# Reshaping an antibody against a phage helix-turn-helix protein

The target is a helix-turn-helix DNA-binding domain protein from Caudoviricetes, the tailed phages. The site is a largely acidic surface of helices and loops. Nothing here was assayed: all structures and binding effects are model predictions.

Target: MPMPTEPDDVQQSVDQFIDRCNRSALDHPDDIRFAEIPDVHVDGLHELAAKIYAMGWSDGALNVQNRVSRQRNRRRDREIAEQTEVTEAHRSLAEQGRTV

Starting antibody Fv: VH: QVQLQQSDAELVKPGASVKISCKASGYTFTIFPMHWAKQKPEQGLEWIGYIYPSDGDTKYNEKFKGKATLTADKSSSTAYMQLNSLTSEDSAVYFCKRNGNKHWGQGTTLTVSS VL: DIQMTQSPASLSVSVGETVTITCRASENINNKLAWYQQKQGKSPQLLVYAASNLADGVPSRFSGSGSGTQYSLKINSLQSEDFGSYYCQHDDYSSLTFGGGTRLEIK

Structure prediction before any mutation:
């Protein structure tokens, strides 16, 4: 599945920023401190916002995967500990530590 | 993609009023000024004014104050220009144009004829 | 108010020739100048923005130059599809001022 496009709430935040800049430029036409967002940069701002969102989406998905993996491993470890072979596994781990 | 679709050509009598529309798509209509321009046959372009759709703020070329009224409907993403007290001097093609240099409507031909 | 004076008003030339159209502003416009091509019955199409930047898809035979109050559009090796009208425009964002136009005709 391709990375998600710019979500509506992210798009709205970018549009609000553009609105503030464009309105300020109209309200202060002779003041160089207040410039509109050039047309060439409007698409760039949306593209950047979508990219930043996708980075956060990927990081969140990885974090969930890591949590699920840790929970699965803890359950597996408890099952092993309930068996007589757990004692033998502990002895084996101690011996492997000696050889590292 | 940005598109500006204007209403169809109009044929009207002197003294009447007309309302030309410009429907925007492909961008957030409310946060960019919409400009209007007039072009008489085989003549140059004249700026009429703009509207900022989010708050209805307008600015007009002095030549067109009283002649043109600019409005916008945010819910339909449509800008409007009303021209009043029409005379033959108002016969022209009228364009809407979003801010920036690239986005023009296709033009609406107005013919004022006795 | 800024006035834009464009010349010549019309020009009759042959395919392959080089054409220069000029635009003079009544005061410094700081390169806030665009050039448009308009075919009969069509809306204007952007050629050059910010005085010298070629718009996407515009052939390299077009070029813009100038600064301050004086600007030019040059068309090298004119092609048959280049006939039409040309306009300069000062874009102050809060108002627009167009030059008078140049009609380019085939000889």
């Amino acid at each position: 599945m391709p990375m998600p496009t710019e979500p509506d709430d992210v798009q709205q935040s970018v549009d609000q920023f553009i609105d503030r800049c464009n309105r300020s430029a109209l309200d202060h036409p002779d003041d160089i401190r207040f410039a509109e967002i050039p047309d060439v940069h409007v698409d760039g701002l949306h593209e950047l916002a979508a990219k930043i969102y996708a980075m956060g989406w990927s990081d969140g998905a990885l974090n969930v995967q890591n949590r699920v993996s840790r929970q699965r491993n803890r359950r597996r470890d408890r099952e092993i500990a309930e068996q007589t072979e757990v004692t033998e596994a502990h002895r084996s781990l101690a011996e492997q530590g000696r050889t590292v | 993609q940005v598109q500006l679709q204007q209403s169809d050509a109009e044929l009207v009598k002197p003294g009447a009023s007309v309302k030309i529309s410009c429907k925007a798509s492909g961008y957030t209509f409310t946060i960019f000024p919409m400009h209007w321009a007039k072009q008489k046959p085989e003549q140059g372009l004249e700026w009429i004014g703009y509207i900022y759709p989010s708050d209805g703020d307008t600015k007009y070329n002095e030549k067109f104050k009283g002649k043109a009224t600019l409005t916008a409907d945010k819910s339909s993403s449509t800008a409007y220009m009303q021209l009043n007290s029409l005379t033959s001097e108002d016969s022209a093609v009228y364009f809407c144009k979003r801010n920036g240099n690239k986005h023009w409507g296709q033009g609406t031909t107005l013919t004022v004829s006795s | 108010d800024i006035q834009m004076t464009q010349s010549p008003a019309s020009l009759s030339v042959s395919v392959g020739e080089t054409v220069t159209i000029t635009c003079r502003a009544s005061e410094n416009i700081n390169n806030k100048l665009a050039w448009y091509q308009q075919k009969q019955g069509k809306s204007p199409q952007l050629l050059v923005y910010a005085a010298s930047n070629l718009a996407d898809g515009v052939p390299s035979r077009f070029s813009g130059s100038g600064s301050g109050t004086q600007y030019s559009l040059k068309i090298n090796s004119l092609q048959s599809e280049d006939f039409g009208s040309y306009y300069c425009q000062h874009d102050d964002y809060s108002s627009l001022t167009f030059g008078g136009g140049t009609r380019l005709e085939i000889k």

Numbering is sequential along each chain. Initially, the heavy chain covers target residues from Asp15 to Leu26, plus Asp39 and Val42, while light Tyr93 reaches Leu26 and Glu36. Each round is compared with the working design, the best so far.

## Round 1: heavy Phe32Arg, light Leu96Lys

Problem: What do positive charges in CDR-H1 and CDR-L3 do?

Solution: They are predicted to be damaging. Phe32 packed against target Ile18 and Val42, while Leu96 had no stable contact. The variant cannot be placed reliably, leaving the cause open.

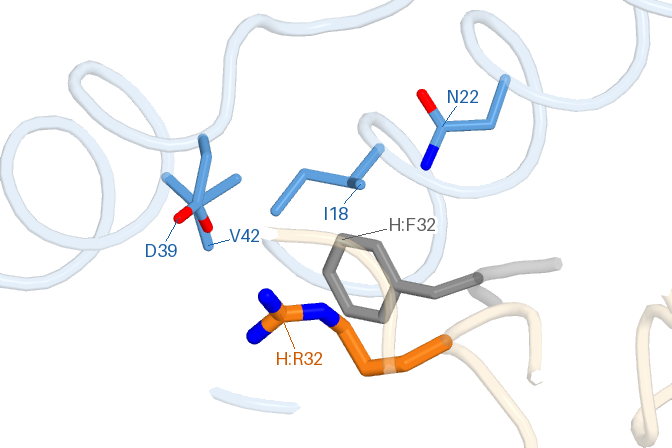
Heavy Phe32Arg, overlaid on the earlier pose near Ile18 and Val42, with the old side chain gray, the new orange and target residues blue. These views use one predicted model apiece and draw its polar contacts as dashes; a bond that most other predictions lack is treated as absent in the text.

## Round 2: heavy Phe32Tyr and Ser54Gly, light Tyr93Leu

Problem: How do these changes across three loops fare?

Solution: The prediction is damaging, with no dependable pose. Ser54 only grazed the target, but Tyr93 lay against Asn22, Ala25, Leu26 and Glu36, which leucine may cover less well.

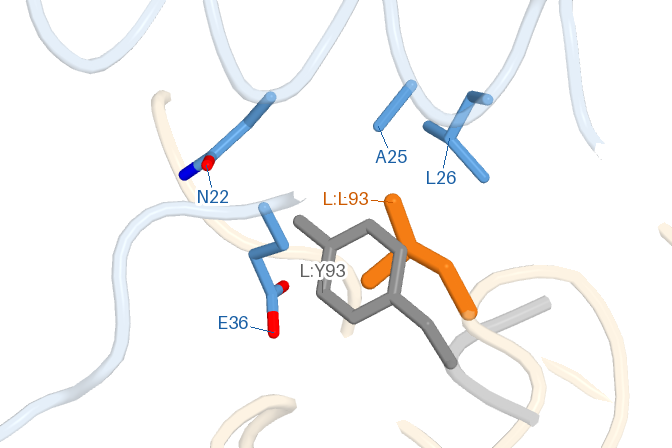
Light Tyr93Leu beside target Asn22, Ala25, Leu26 and Glu36.

## Round 3: heavy Ile31Tyr and Tyr52Arg, light Tyr93Trp

Problem: Is there room for bulkier or longer side chains?

Solution: This set is predicted to be damaging. Ile31 rested on target Asp15, Ile18 and Asp19, and Tyr52 hydrogen-bonded to Asp19. Changing them together may unsettle that helix contact, though the new pose is uncertain.

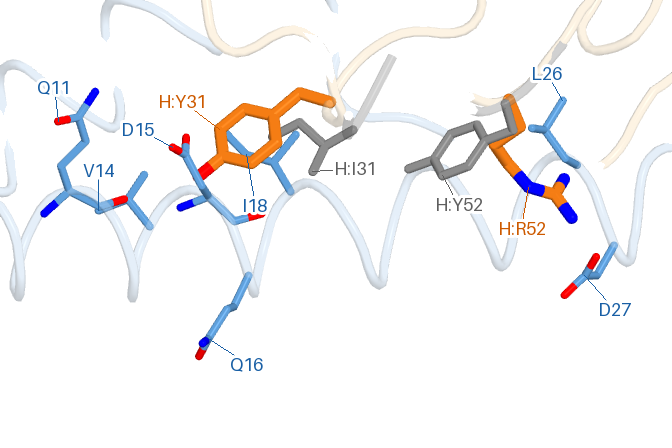
Heavy Ile31Tyr and Tyr52Arg, overlaid on the earlier pose near target Asp15, Ile18 and Leu26.

## Round 4: heavy Ile31His, light Asp92Ser

Problem: What about histidine in CDR-H1 and serine in CDR-L3?

Solution: The pair is predicted to be advantageous and enters the working design. His31 still packs on target Asp15 and Ile18, reaches Val42, and hydrogen-bonds to Asp15 and Asp19, as isoleucine's side chain cannot. Ser92 brushes Pro29 and removes a negative charge, which may also help. Heavy Phe32 shifts onto Glu36, Pro38 and Asp39.

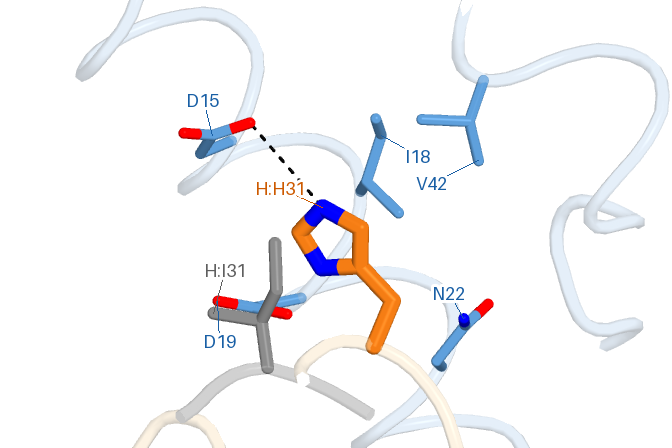
Heavy Ile31His among target Asp15, Ile18, Asp19 and Val42.

## Round 5: heavy Gly26Tyr, Asp55Lys and Asn99Tyr

Problem: Can each heavy loop take a larger residue?

Solution: Together these are predicted to be severely damaging, and no credible pose emerges. Asp55 formed a salt bridge with target Arg23, which lysine would probably repel. Asn99's hydrogen bond to Glu36 is also at risk.

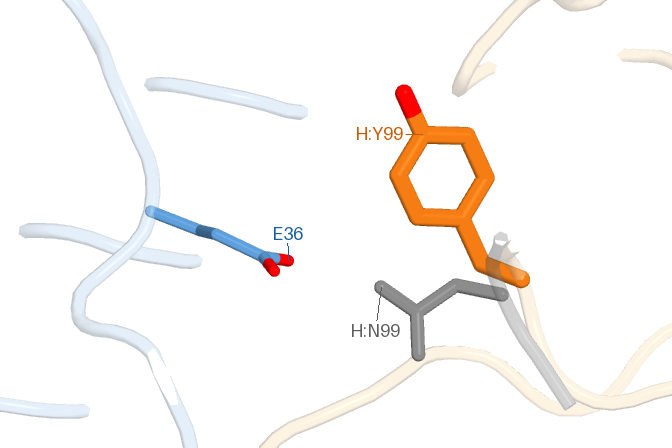
Heavy Asn99Tyr, overlaid on the earlier pose near target Glu36.

## Round 6: heavy Tyr27Ile and Phe32Met, light Tyr93Val

Problem: What happens when aromatic rings become aliphatic side chains?

Solution: A damaging effect is predicted, with the placement unresolved. Phe32 and Tyr93 both packed on target Glu36, and valine cannot reproduce Tyr93's hydrogen bond to it.

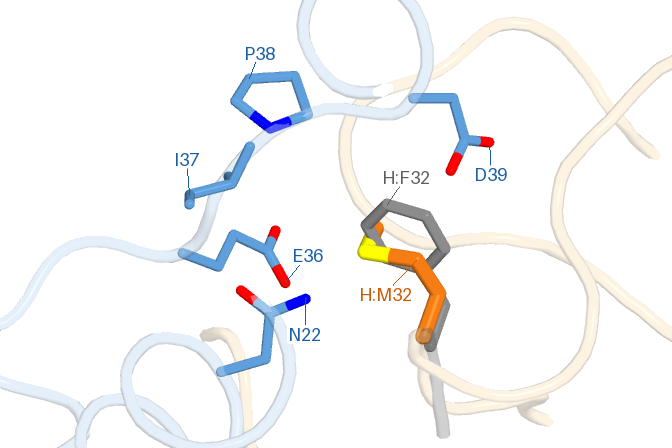
Heavy Phe32Met near target Glu36, Pro38 and Asp39.

## Round 7: heavy Phe29Ile and Phe32Arg, light Ser92Tyr

Problem: How does Arg32 fare in this company?

Solution: The combination is predicted to be advantageous, and all three replacements carry forward. Where phenylalanine merely packed, Arg32 forms salt bridges with target Glu36 and Asp39 and hydrogen-bonds to Ile37's backbone. Tyr92 covers Pro29 and Asp30, hydrogen-bonding to the latter, while Ile29 makes no lasting contact. Heavy His31 and Tyr52 lose their bonds to Asp19. Given round 1, arginine's value seems to depend on context.

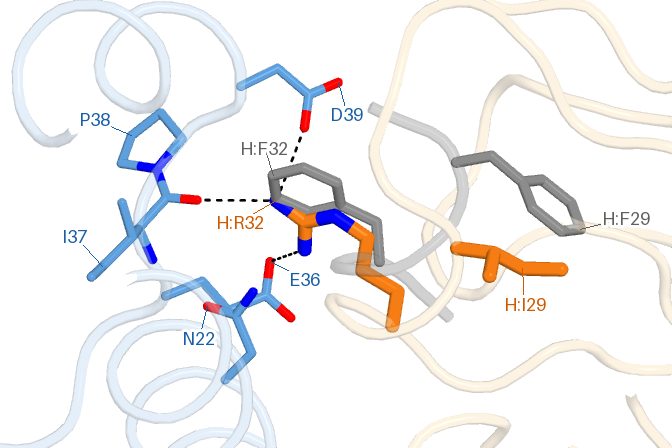
Heavy Phe32Arg and Phe29Ile, with target Glu36, Ile37 and Asp39.

## Round 8: heavy Thr28Ser and Tyr52Asn, light Ser92's successor Tyr92Arg

Problem: What follows when two tyrosines and a threonine change?

Solution: The predicted effect is strongly damaging. Tyr52 leaned on target Arg23, and Tyr92 on Pro29 and Asp30. Losing both rings may cost too much packing, but there is no trustworthy pose to check.

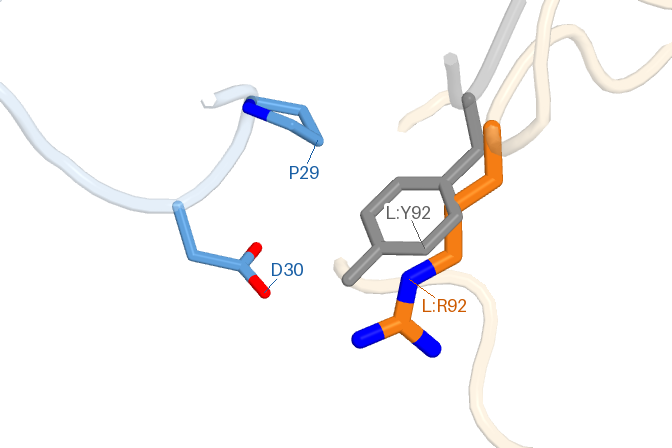
Light Tyr92Arg, overlaid on the earlier pose near target Pro29 and Asp30.

## Round 9: heavy Pro33Ala, light Ser95Pro and Leu96Lys

Problem: What comes of removing one proline, adding another and introducing lysine?

Solution: These are predicted to be advantageous and join the working design. Ala33 only skims target Leu26, where proline packed. Lys96 skims it too, and Pro95 has no stable contact. The benefit may be indirect: heavy Tyr50 and Tyr52 now pack on Leu26, and Tyr50 hydrogen-bonds to Asp27.

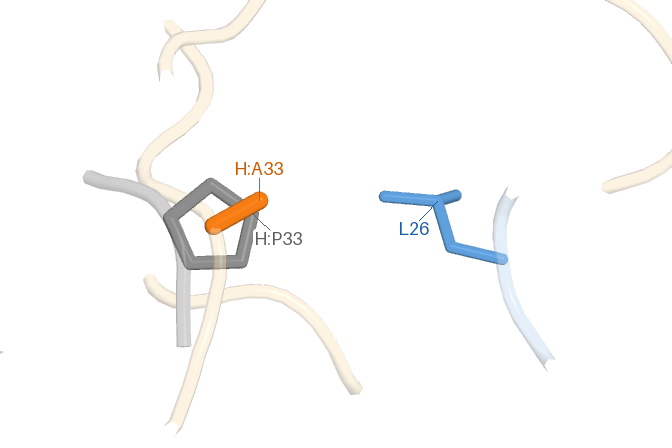
Heavy Pro33Ala beside target Leu26.

## Round 10: heavy His31Tyr and Asn99Arg, light Asp91Gln

Problem: Do larger polar residues suit CDR-H1, CDR-H3 and CDR-L3?

Solution: They are predicted to be very damaging. His31 bonded to target Asp15, and Asn99 fitted against Leu26 while bonding to Glu36. Crowding is possible, but the uncertain pose cannot confirm it.

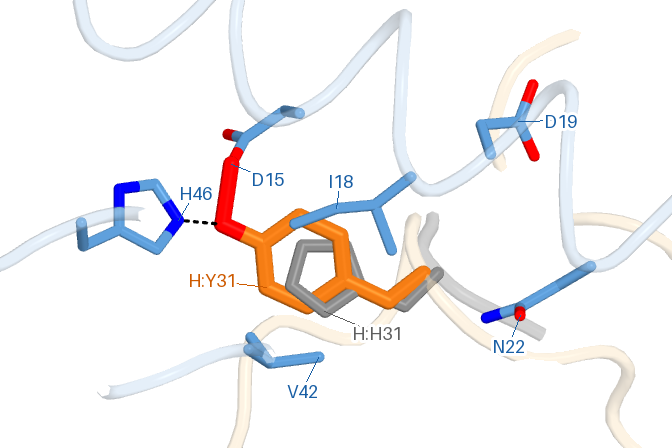
Heavy His31Tyr near target Asp15, Ile18 and Val42.

## Round 11: heavy His31Val and Ser54Tyr

Problem: What if CDR-H1 takes a smaller residue and CDR-H2 a larger one?

Solution: The exchange is predicted to be damaging. Val31 keeps the backbone bond to target Asn22 but loses the Asp15 bond and Val42 packing. Tyr54 packs on Gln16 and Asp19, giving up serine's bonds to Asp19 and Arg23. Packing seems a poor substitute for those bonds.

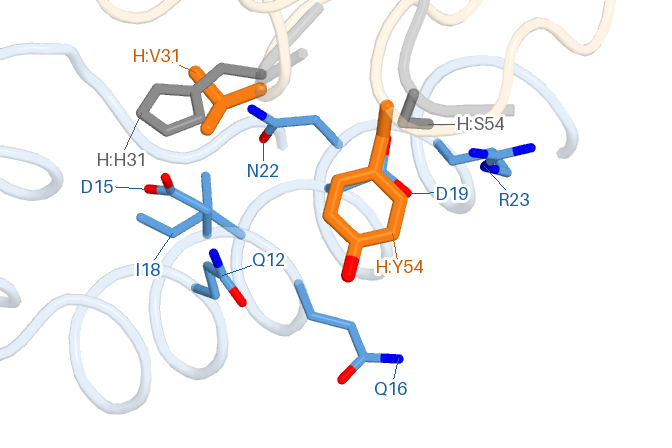
Heavy His31Val and Ser54Tyr along target Asp15, Asp19 and Arg23.

## Round 12: heavy Thr28Val, Tyr52Asn and Gly100Ala

Problem: How does Asn52 do alongside modest changes in the other heavy loops?

Solution: The model predicts a heavily damaging result. Tyr52 packed on target Arg23 and Leu26 and bonded to Asp27, whereas the shorter asparagine just grazes Arg23. Heavy Asn99 also loses Leu26 and Glu36, perhaps disturbed by neighboring Ala100.

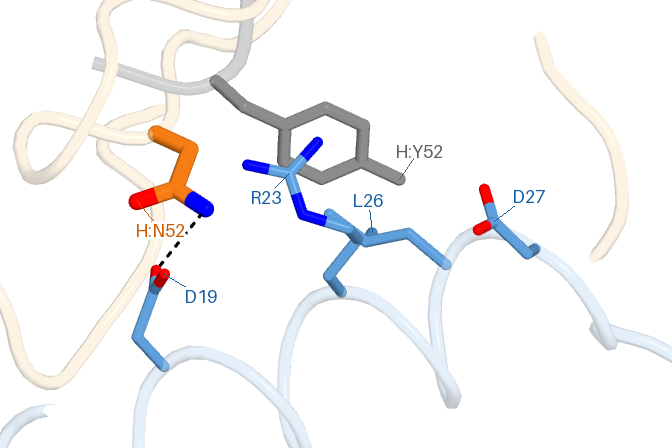
Heavy Tyr52Asn facing target Arg23, Leu26 and Asp27.

## Round 13: heavy His31Tyr, light Asp91Tyr

Problem: What does an extra tyrosine in each chain bring?

Solution: The pair is predicted to be severely damaging. Yet Tyr31 keeps histidine's contacts and adds a bond to target His46, while position 91 loses only a faint touch on Pro29. The contacts do not explain this result.

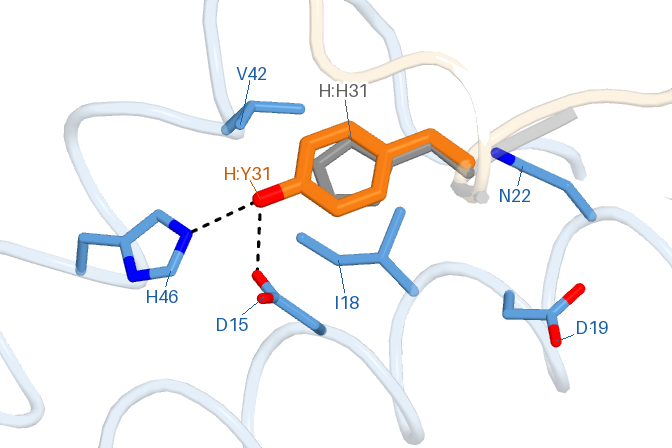
Heavy His31Tyr with target Asp15, Val42 and His46.

## Round 14: heavy Ser54Arg, light Tyr93His

Problem: Will arginine in CDR-H2 and histidine in CDR-L3 help?

Solution: A strongly damaging effect is predicted. His93 retains tyrosine's packing on target Pro29. Arg54 gains a salt bridge with Asp19 but drops serine's bond to Arg23, and heavy Tyr50 and Tyr52 both let go of Asp27. The longer side chain may displace its loop.

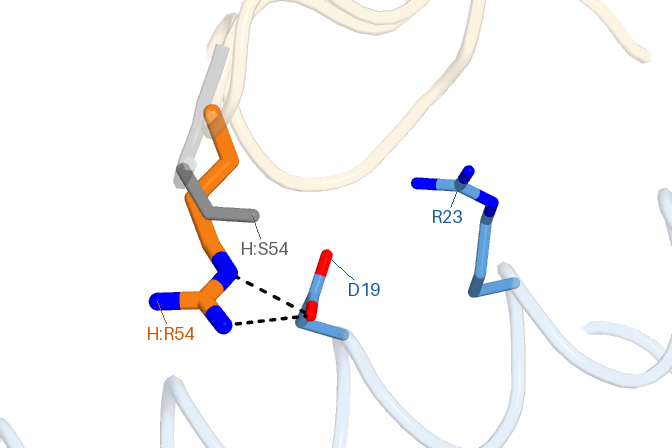
Heavy Ser54Arg beside target Asp19 and Arg23.

## Round 15: heavy Arg32Leu and Tyr52Ile, light Asn30Asp

Problem: How do two hydrophobic heavy replacements and an acid in CDR-L1 fare?

Solution: They are predicted to be highly damaging. The pose changes: Leu32 lies on target Asp15, Ile18 and Asp19, without arginine's salt bridges, and Ile52 retains only Leu26. Light Asp30 loses asparagine's bond to target Asp30, plausibly through charge repulsion.

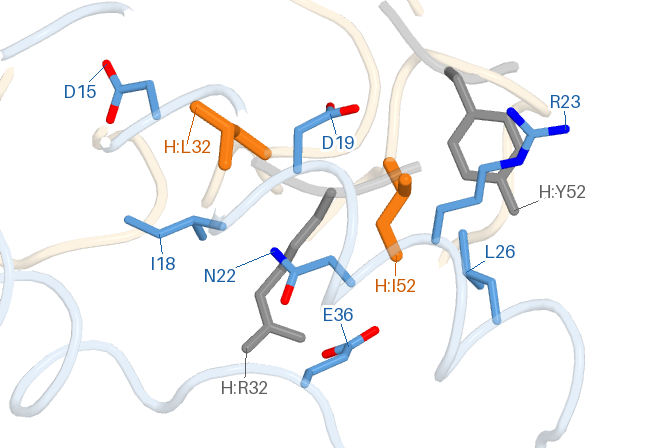
Heavy Arg32Leu and Tyr52Ile, with target Asp15, Ile18, Leu26 and Glu36.

## What this target wants

The best design combines rounds 4, 7 and 9. It has a confidently modelled interface and is predicted to be far better than the start.

Final design: VH: QVQLQQSDAELVKPGASVKISCKASGYTITHRAMHWAKQKPEQGLEWIGYIYPSDGDTKYNEKFKGKATLTADKSSSTAYMQLNSLTSEDSAVYFCKRNGNKHWGQGTTLTVSS VL: DIQMTQSPASLSVSVGETVTITCRASENINNKLAWYQQKQGKSPQLLVYAASNLADGVPSRFSGSGSGTQYSLKINSLQSEDFGSYYCQHDYYSPKTFGGGTRLEIK

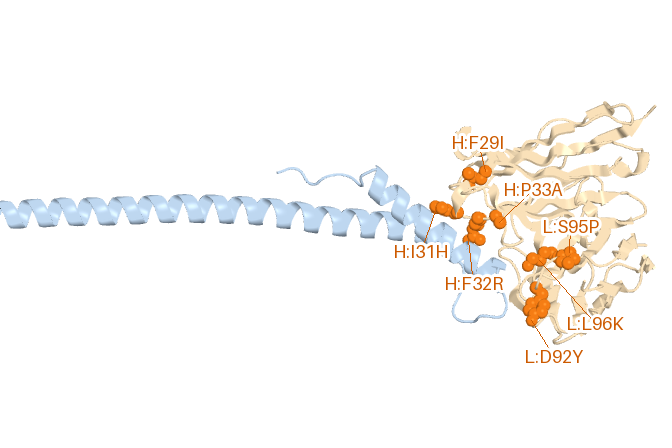
The final complex, with the target pale blue, the binder pale orange and changed side chains as orange spheres.

Because replacements came in groups, individual preferences are inferences. On the heavy chain, the predictions favor histidine at 31 against target Asp15 and Ile18, arginines at 32 and 98 for the acidic Glu36–Asp39 patch, and tyrosines at 50 and 52 across Leu26 and Asp27. Small, polar Ser54 links Asp19 and Arg23, acidic Asp55 pairs with Arg23, and Asn99 bonds to Glu36. On the light chain, Tyr92 and Tyr93 cover Pro29, while neutral Asn30 bonds to target Asp30.

The predictions discourage removing heavy Tyr52's ring, enlarging heavy 31 or 54 beyond histidine and serine, and setting like charges against target Arg23 or Asp30.